The binder covered a face of a DUF1398 domain-containing protein from Enterobacteriaceae, where β-strands displayed aromatic side chains among lysines and other polar residues, with loops along the edges. The binder was a largely helical miniprotein of 92 residues. All structures and binding outcomes described here came from computation, and none from experiment.

Target sequence: MELQLMLNHFFERVRKDANFNAFLIDLEYNNIAYYIYFVATGNVKIITHAGHFISIKSNRKLIKVNSTPNTQLIKLTSAKHFLGEHSYEKYCTDLATAGVFKWIVELNPKTRQYWSKDNQLLYIENVIMPL

Starting binder sequence: MVYSDLSPEEREFLEEFKREYPGAAERLKRFIERVLGMDLNDYAELVLFVQVLDLGDEEFEELLSVDDPDVDDDDKREIREARREYRRRRRR

In the starting model, the binder's N-terminal loop lay across target Y34, F53 and W115, and its third helix covered target F38 and F101. Each trial mutated the parent sequence, meaning the best design up to that point, and was compared with it.

The first trial, D5P, was predicted to leave binding about unchanged. Binder D5 had rested against target F38 and formed a salt bridge with target K102. Proline kept the F38 contact but had no charge to offer the lysine, which suggested that this bridge was dispensable. The parent sequence was retained.

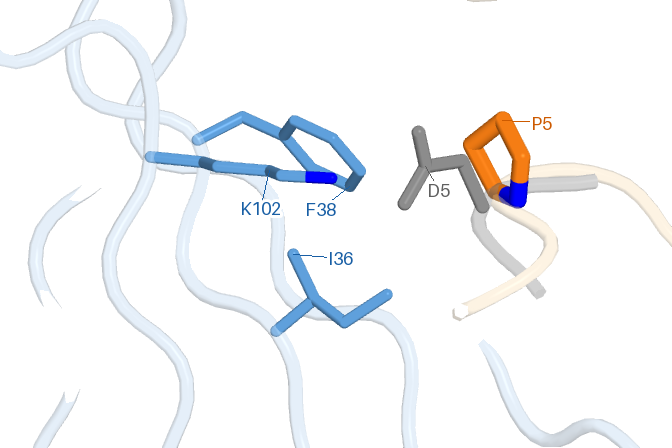
D5P beside target I36, F38 and K102, with the old side chain gray, the new one orange and target residues blue. These views use one predicted model apiece and draw its polar contacts as dashes; the text follows the consensus of the predictions, so the two can differ.

S4G + E10N was predicted to bind far more weakly. Glycine kept the backbone hydrogen bond from binder position 4 to target Y34 and added one to target K45, but lost serine's contact with target F53. Neutral N10 gave up the glutamate's salt bridge to K45. Either loss, or the flexibility of glycine, could have been responsible.

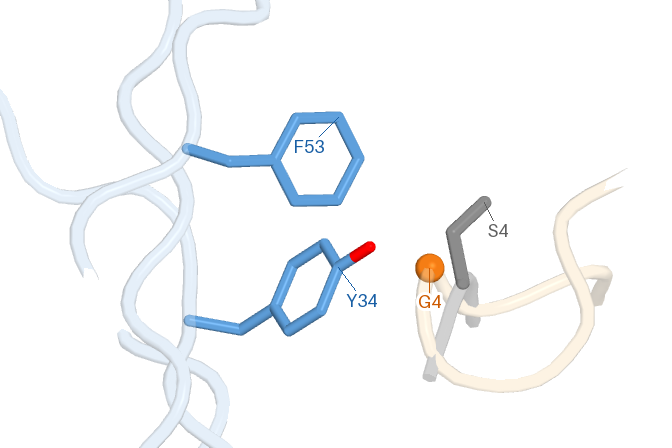
S4G with target Y34 and F53.

With E10N + Y43F, predicted binding was again greatly impaired. The parent sequence had paired binder E10 with target K45, and Y43 had hydrogen-bonded to target K102. The mutations removed the charge and the hydroxyl behind those interactions. The mutant could not be placed reliably on the target, so its contacts could not be interpreted.

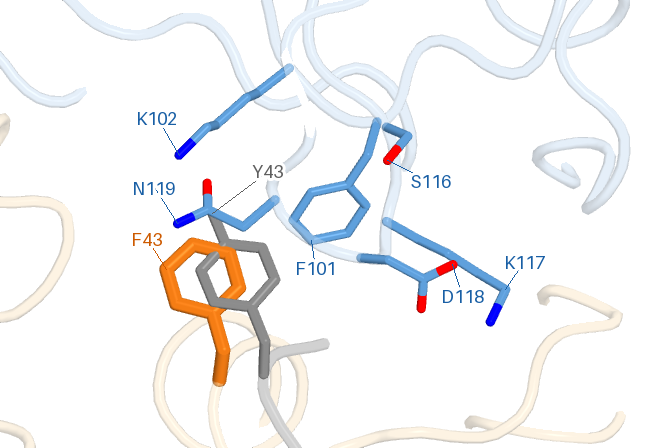
Y43F among target F101, K102, K117 and N119.

M38E + D39A made little difference to predicted binding. Binder M38 had leaned on target K117, whereas glutamate formed a salt bridge with it and a hydrogen bond to target S67. Meanwhile, position 39 lost its backbone hydrogen bond to K117. Gains and losses may have cancelled, and neither mutation was kept.

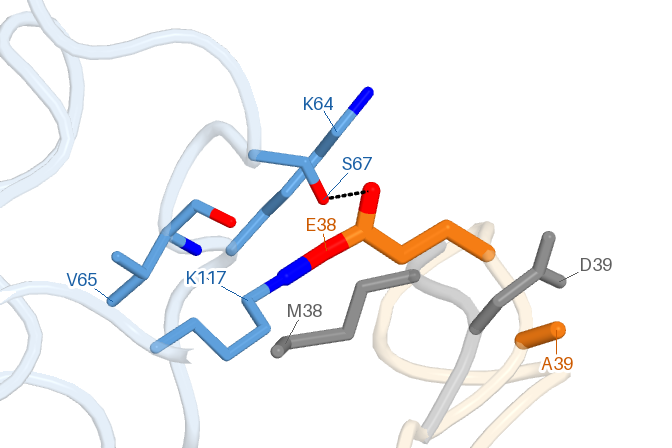
M38E + D39A near target K64, V65, S67 and K117.

The P8V mutant was predicted to bind more weakly. Binder P8 had only grazed target F53, and valine made no lasting contact. So small a change hardly explained the result. Proline often suits the start of a helix, and here it may have helped position the N-terminal loop.

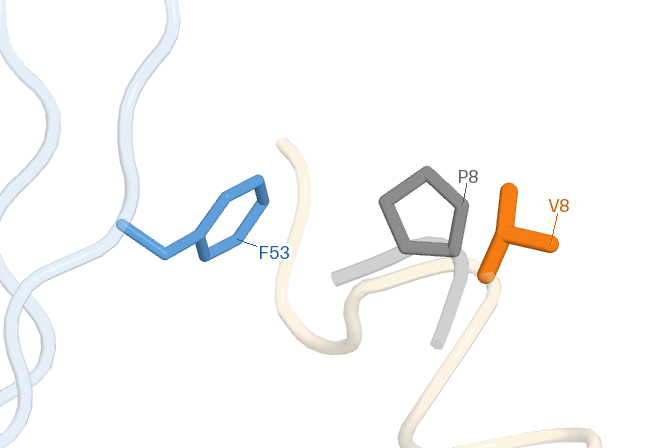
P8V and target F53.

For M1H, binding was predicted to stay much the same. The binder's first methionine had lain against target Y34, while histidine merely brushed target E106. Chain ends are often mobile, which may be why this contact could be spared.

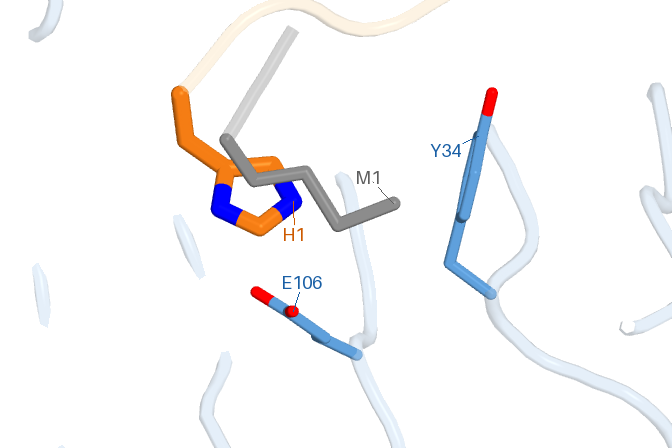
M1H with target Y34 and E106.

G56L was predicted to impair binding. Leucine turned a glancing contact with target N59 into a fuller one, so added contact alone was evidently not enough. A hydrophobic side chain gains little from a polar amide, and this binder loop may have needed the backbone freedom of glycine.

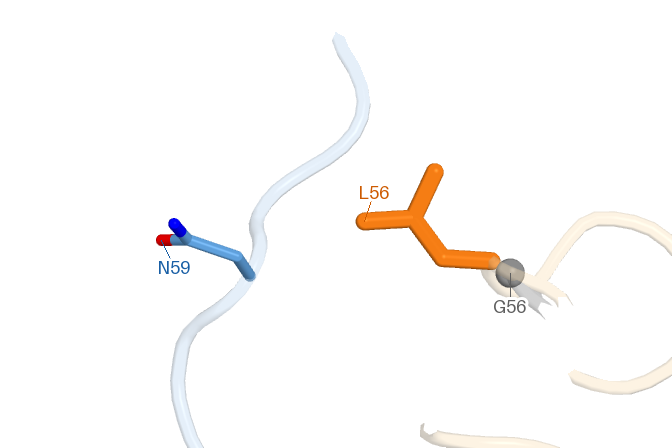
G56L next to target N59.

Q51H was predicted to bind more tightly and became the parent sequence. In the binder's third helix, glutamine had touched target F38 and hydrogen-bonded to target T41. Histidine left F38, stayed against T41 and hydrogen-bonded to target N43, plausibly a good match for its compact polar ring. Binder M38 also shifted from target K117 to K64, V65 and F101, so the benefit may have extended beyond the mutated site.

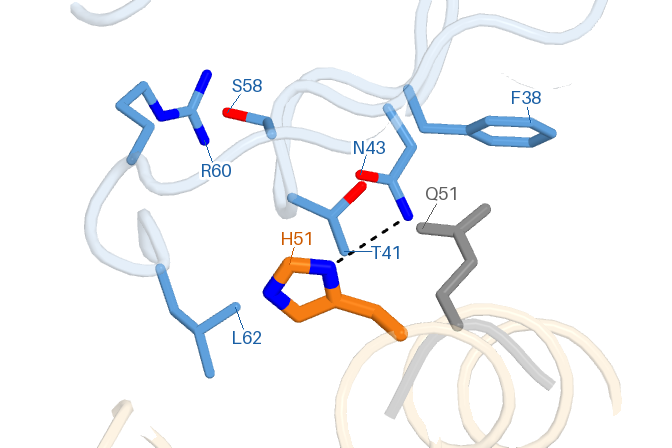
Q51H with target F38, T41, N43 and L62.

Next, E59Q was predicted to weaken binding. Binder E59, in the fourth helix, had no persistent contact in this parent sequence. Glutamine lay against target N59 and hydrogen-bonded to the backbone of target S58 and R60. However, binder L36 and M38 exchanged some hydrophobic contacts for others and for hydrogen bonds, and that rearrangement may have cost more than the glutamine gained.

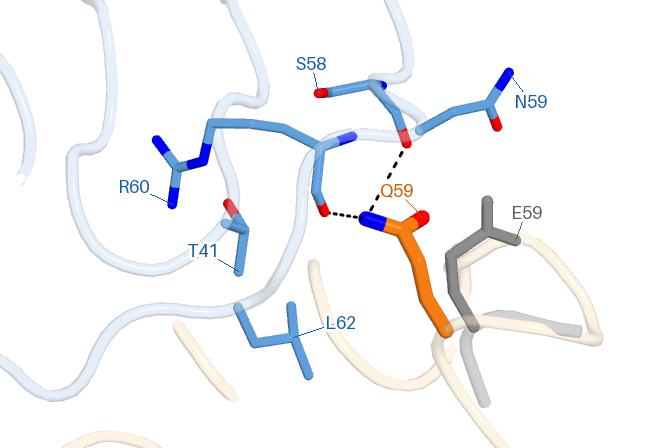
E59Q near target S58, N59 and R60, with the old binder laid onto the new pose.

A large loss of predicted binding followed V47A. Binder V47 had spanned target F38 and F101, but alanine reached only F38, and several hydrophobic contacts with the target loop around L62 also disappeared. The two methyl groups removed had probably filled the space between the aromatic rings and helped seat the third helix.

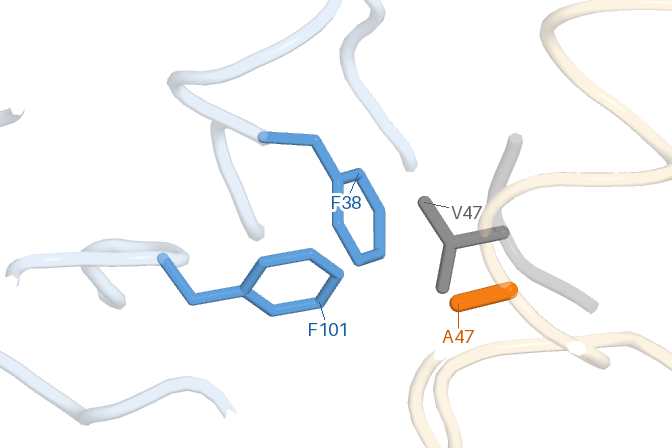
V47A with target F38 and F101.

Y43F on its own had no appreciable effect on predicted binding and was not adopted. Phenylalanine lost the hydrogen bond to target K102 but lay against that lysine and stayed in contact with target F101 and N119. The hydroxyl thus seemed optional. This cast suspicion on E10N, shared by two earlier trials, although it was never tested alone and the parent sequence had since changed.

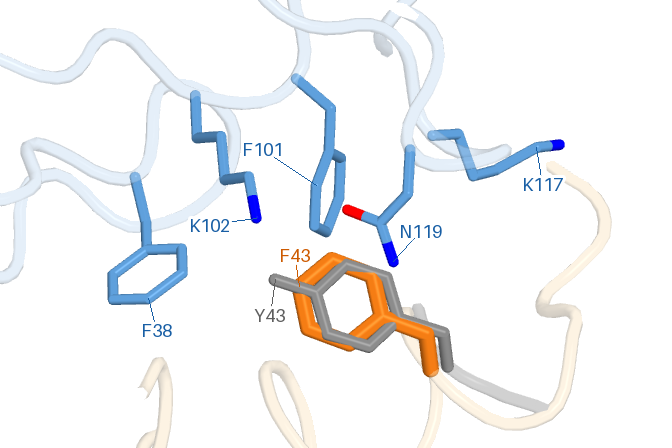
Y43F with target F101, K102, K117 and N119.

H51N + E59Q was predicted to improve binding, and both mutations were carried forward. Asparagine gave up histidine's hydrogen bond to target N43 and its contact with target T41, but fitted against F38 and N43. Binder Q59 now hydrogen-bonded to the backbone of target T41 and R60 and touched target N59 and L62. Since E59Q had been unfavorable beside H51, the smaller asparagine may have made room for it to settle differently. H51N was not tested alone, so the credit belonged to the pair.

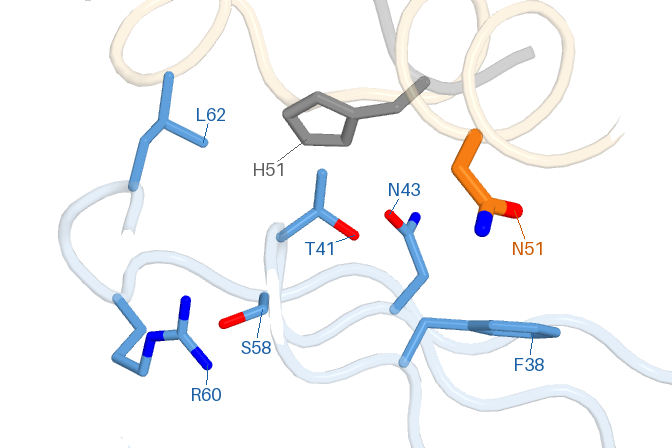
H51N with target F38, T41, N43, R60 and L62.

N51W was predicted to bind much more weakly. Tryptophan left target F38 and spread over target T41, N43 and L62. Binder V35 lost its own contact with L62, and backbone hydrogen bonds from binder D5 and R34 were broken. The large ring probably crowded the site and displaced its neighbors.

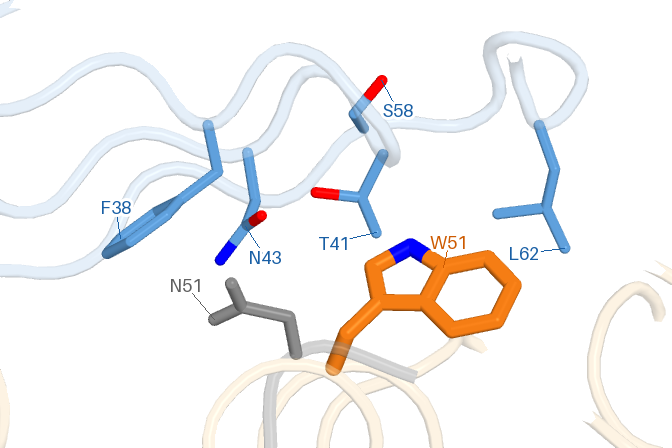
N51W with target F38, T41, N43 and L62.

Predicted binding also fell with V35K + V47H. Lysine still touched target L62, and histidine still touched target F38 and F101, as the valines had, though binder D5 lost contact with F38. The contacts explained little, but both mutations put polar groups against hydrophobic surfaces, where shedding water is costly. Their separate effects remained unknown.

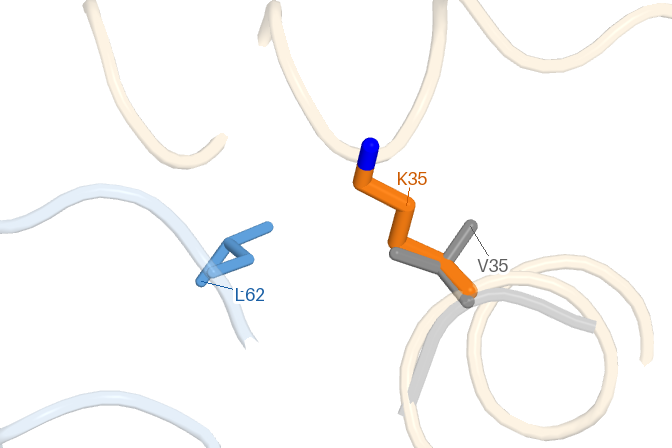
V35K beside target L62.

N51E + Q59E was predicted to impair binding severely. Binder E51 stayed on target F38 and hydrogen-bonded to target N43, while E59 lost the bonds to the backbone of target T41 and R60 and the contact with L62. Glutamine's amide can donate hydrogen bonds to backbone carbonyls, which a carboxylate cannot do. That difference, along with the cost of partly burying negative charge, offered a likely explanation.

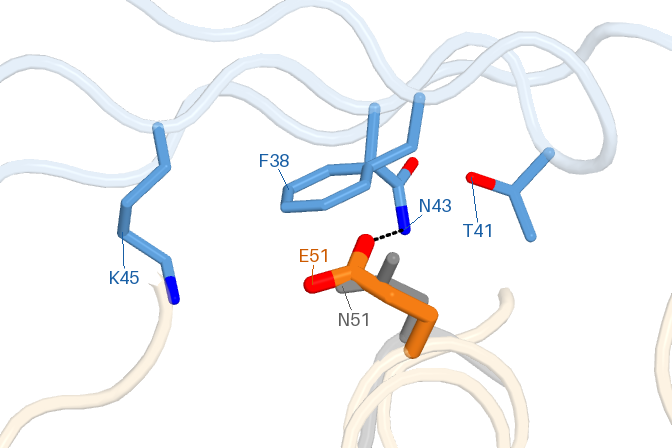
N51E with target F38, T41, N43 and K45.

The N51L + E62I design was predicted to bind more weakly. Leucine touched target F38 and N43, just as asparagine had. In the fourth helix, binder E62 had lain against target K61 and L62 and hydrogen-bonded to the L62 backbone, and isoleucine kept none of this. The clearer local loss was therefore at position 62, although leucine could not be excluded as a cause.

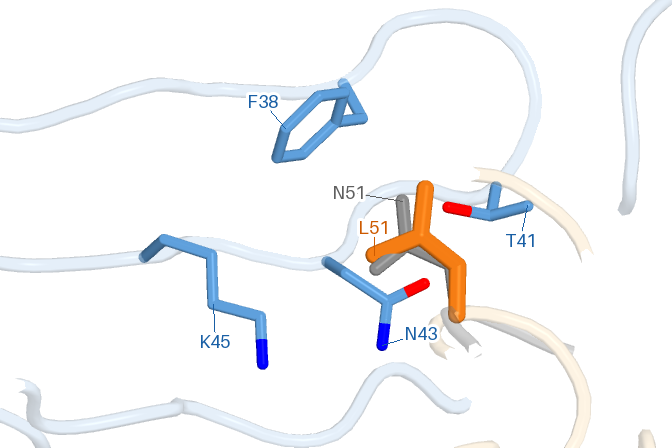
N51L with target F38, T41, N43 and K45.

M38G + L46S was predicted to bind more tightly and became the new parent sequence. Glycine preserved the backbone hydrogen bond from binder position 38 to target K117, and neither leucine nor serine at 46 held a contact with the target. Binder D39 moved from K117 to target S67, while binder N41 lost its hydrogen bonds to target K117 and D118. These exchanges did not clearly explain the gain. The smaller residues may have let the loop and adjoining helix relax.

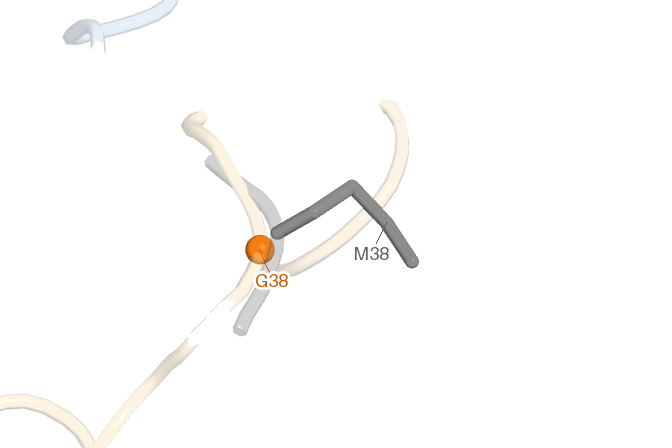
M38G, with no target residue close enough to be drawn.

D39F left predicted binding essentially level and was not kept. Phenylalanine lost the aspartate's hydrogen bond to target S67, but its backbone bonded to target K117, and binder N41 regained its bonds to K117 and D118. This binder loop appeared to have alternative arrangements of similar value.

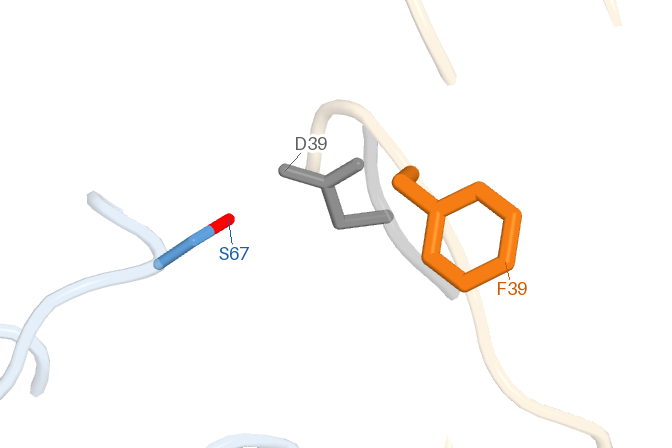
D39F near target S67.

The best design overall was the one produced by M38G + L46S. Relative to the start it carried M38G + L46S + Q51N + E59Q, and it was predicted to bind far more tightly, with a confidently modelled interface.

Final binder sequence: MVYSDLSPEEREFLEEFKREYPGAAERLKRFIERVLGGDLNDYAESVLFVNVLDLGDEQFEELLSVDDPDVDDDDKREIREARREYRRRRRR

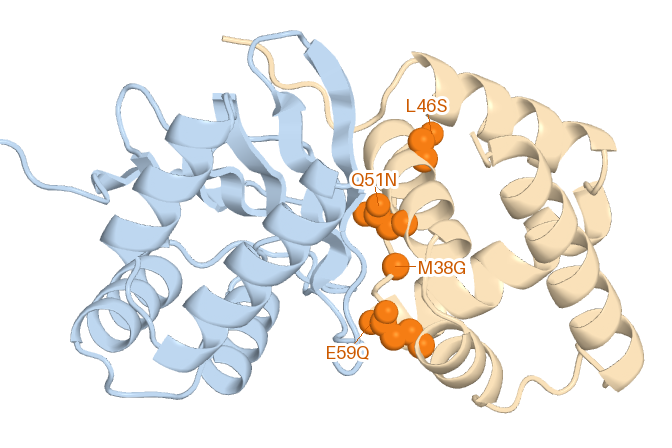
The final complex, with the target pale blue, the binder pale orange and side chains that differ from the start shown as orange spheres.

For this target, the predictions favored hydrophobic cover over F38 and F101. Binder position 47 did best with valine, and position 43 accepted either tyrosine or phenylalanine, with A44 and L48 completing the patch. Near target T41, N43 and the loop from N59 to L62, they favored neutral amides, with binder N51 and Q59 as a pair, and E62 alongside target K61 and L62. Binder V35 and L36 supplied hydrophobic contact with that same leucine.

At the other end, the favored designs kept binder S4 against target F53, P8 at the start of the first helix and an acidic E10 opposite target K45. Binder Y3 made extensive contact around target Y34 and W115, but its importance was untested. Positions 1, 5 and 39 tolerated the substitutions tried, and small residues at 38 and 46 were favored together. The predictions argued against shrinking position 47, placing tryptophan at 51 or putting leucine in place of G56. On the evidence of paired mutations, they also argued against polar residues at 35 and 47, glutamates at 51 and 59, and hydrophobic replacements at 51 and 62.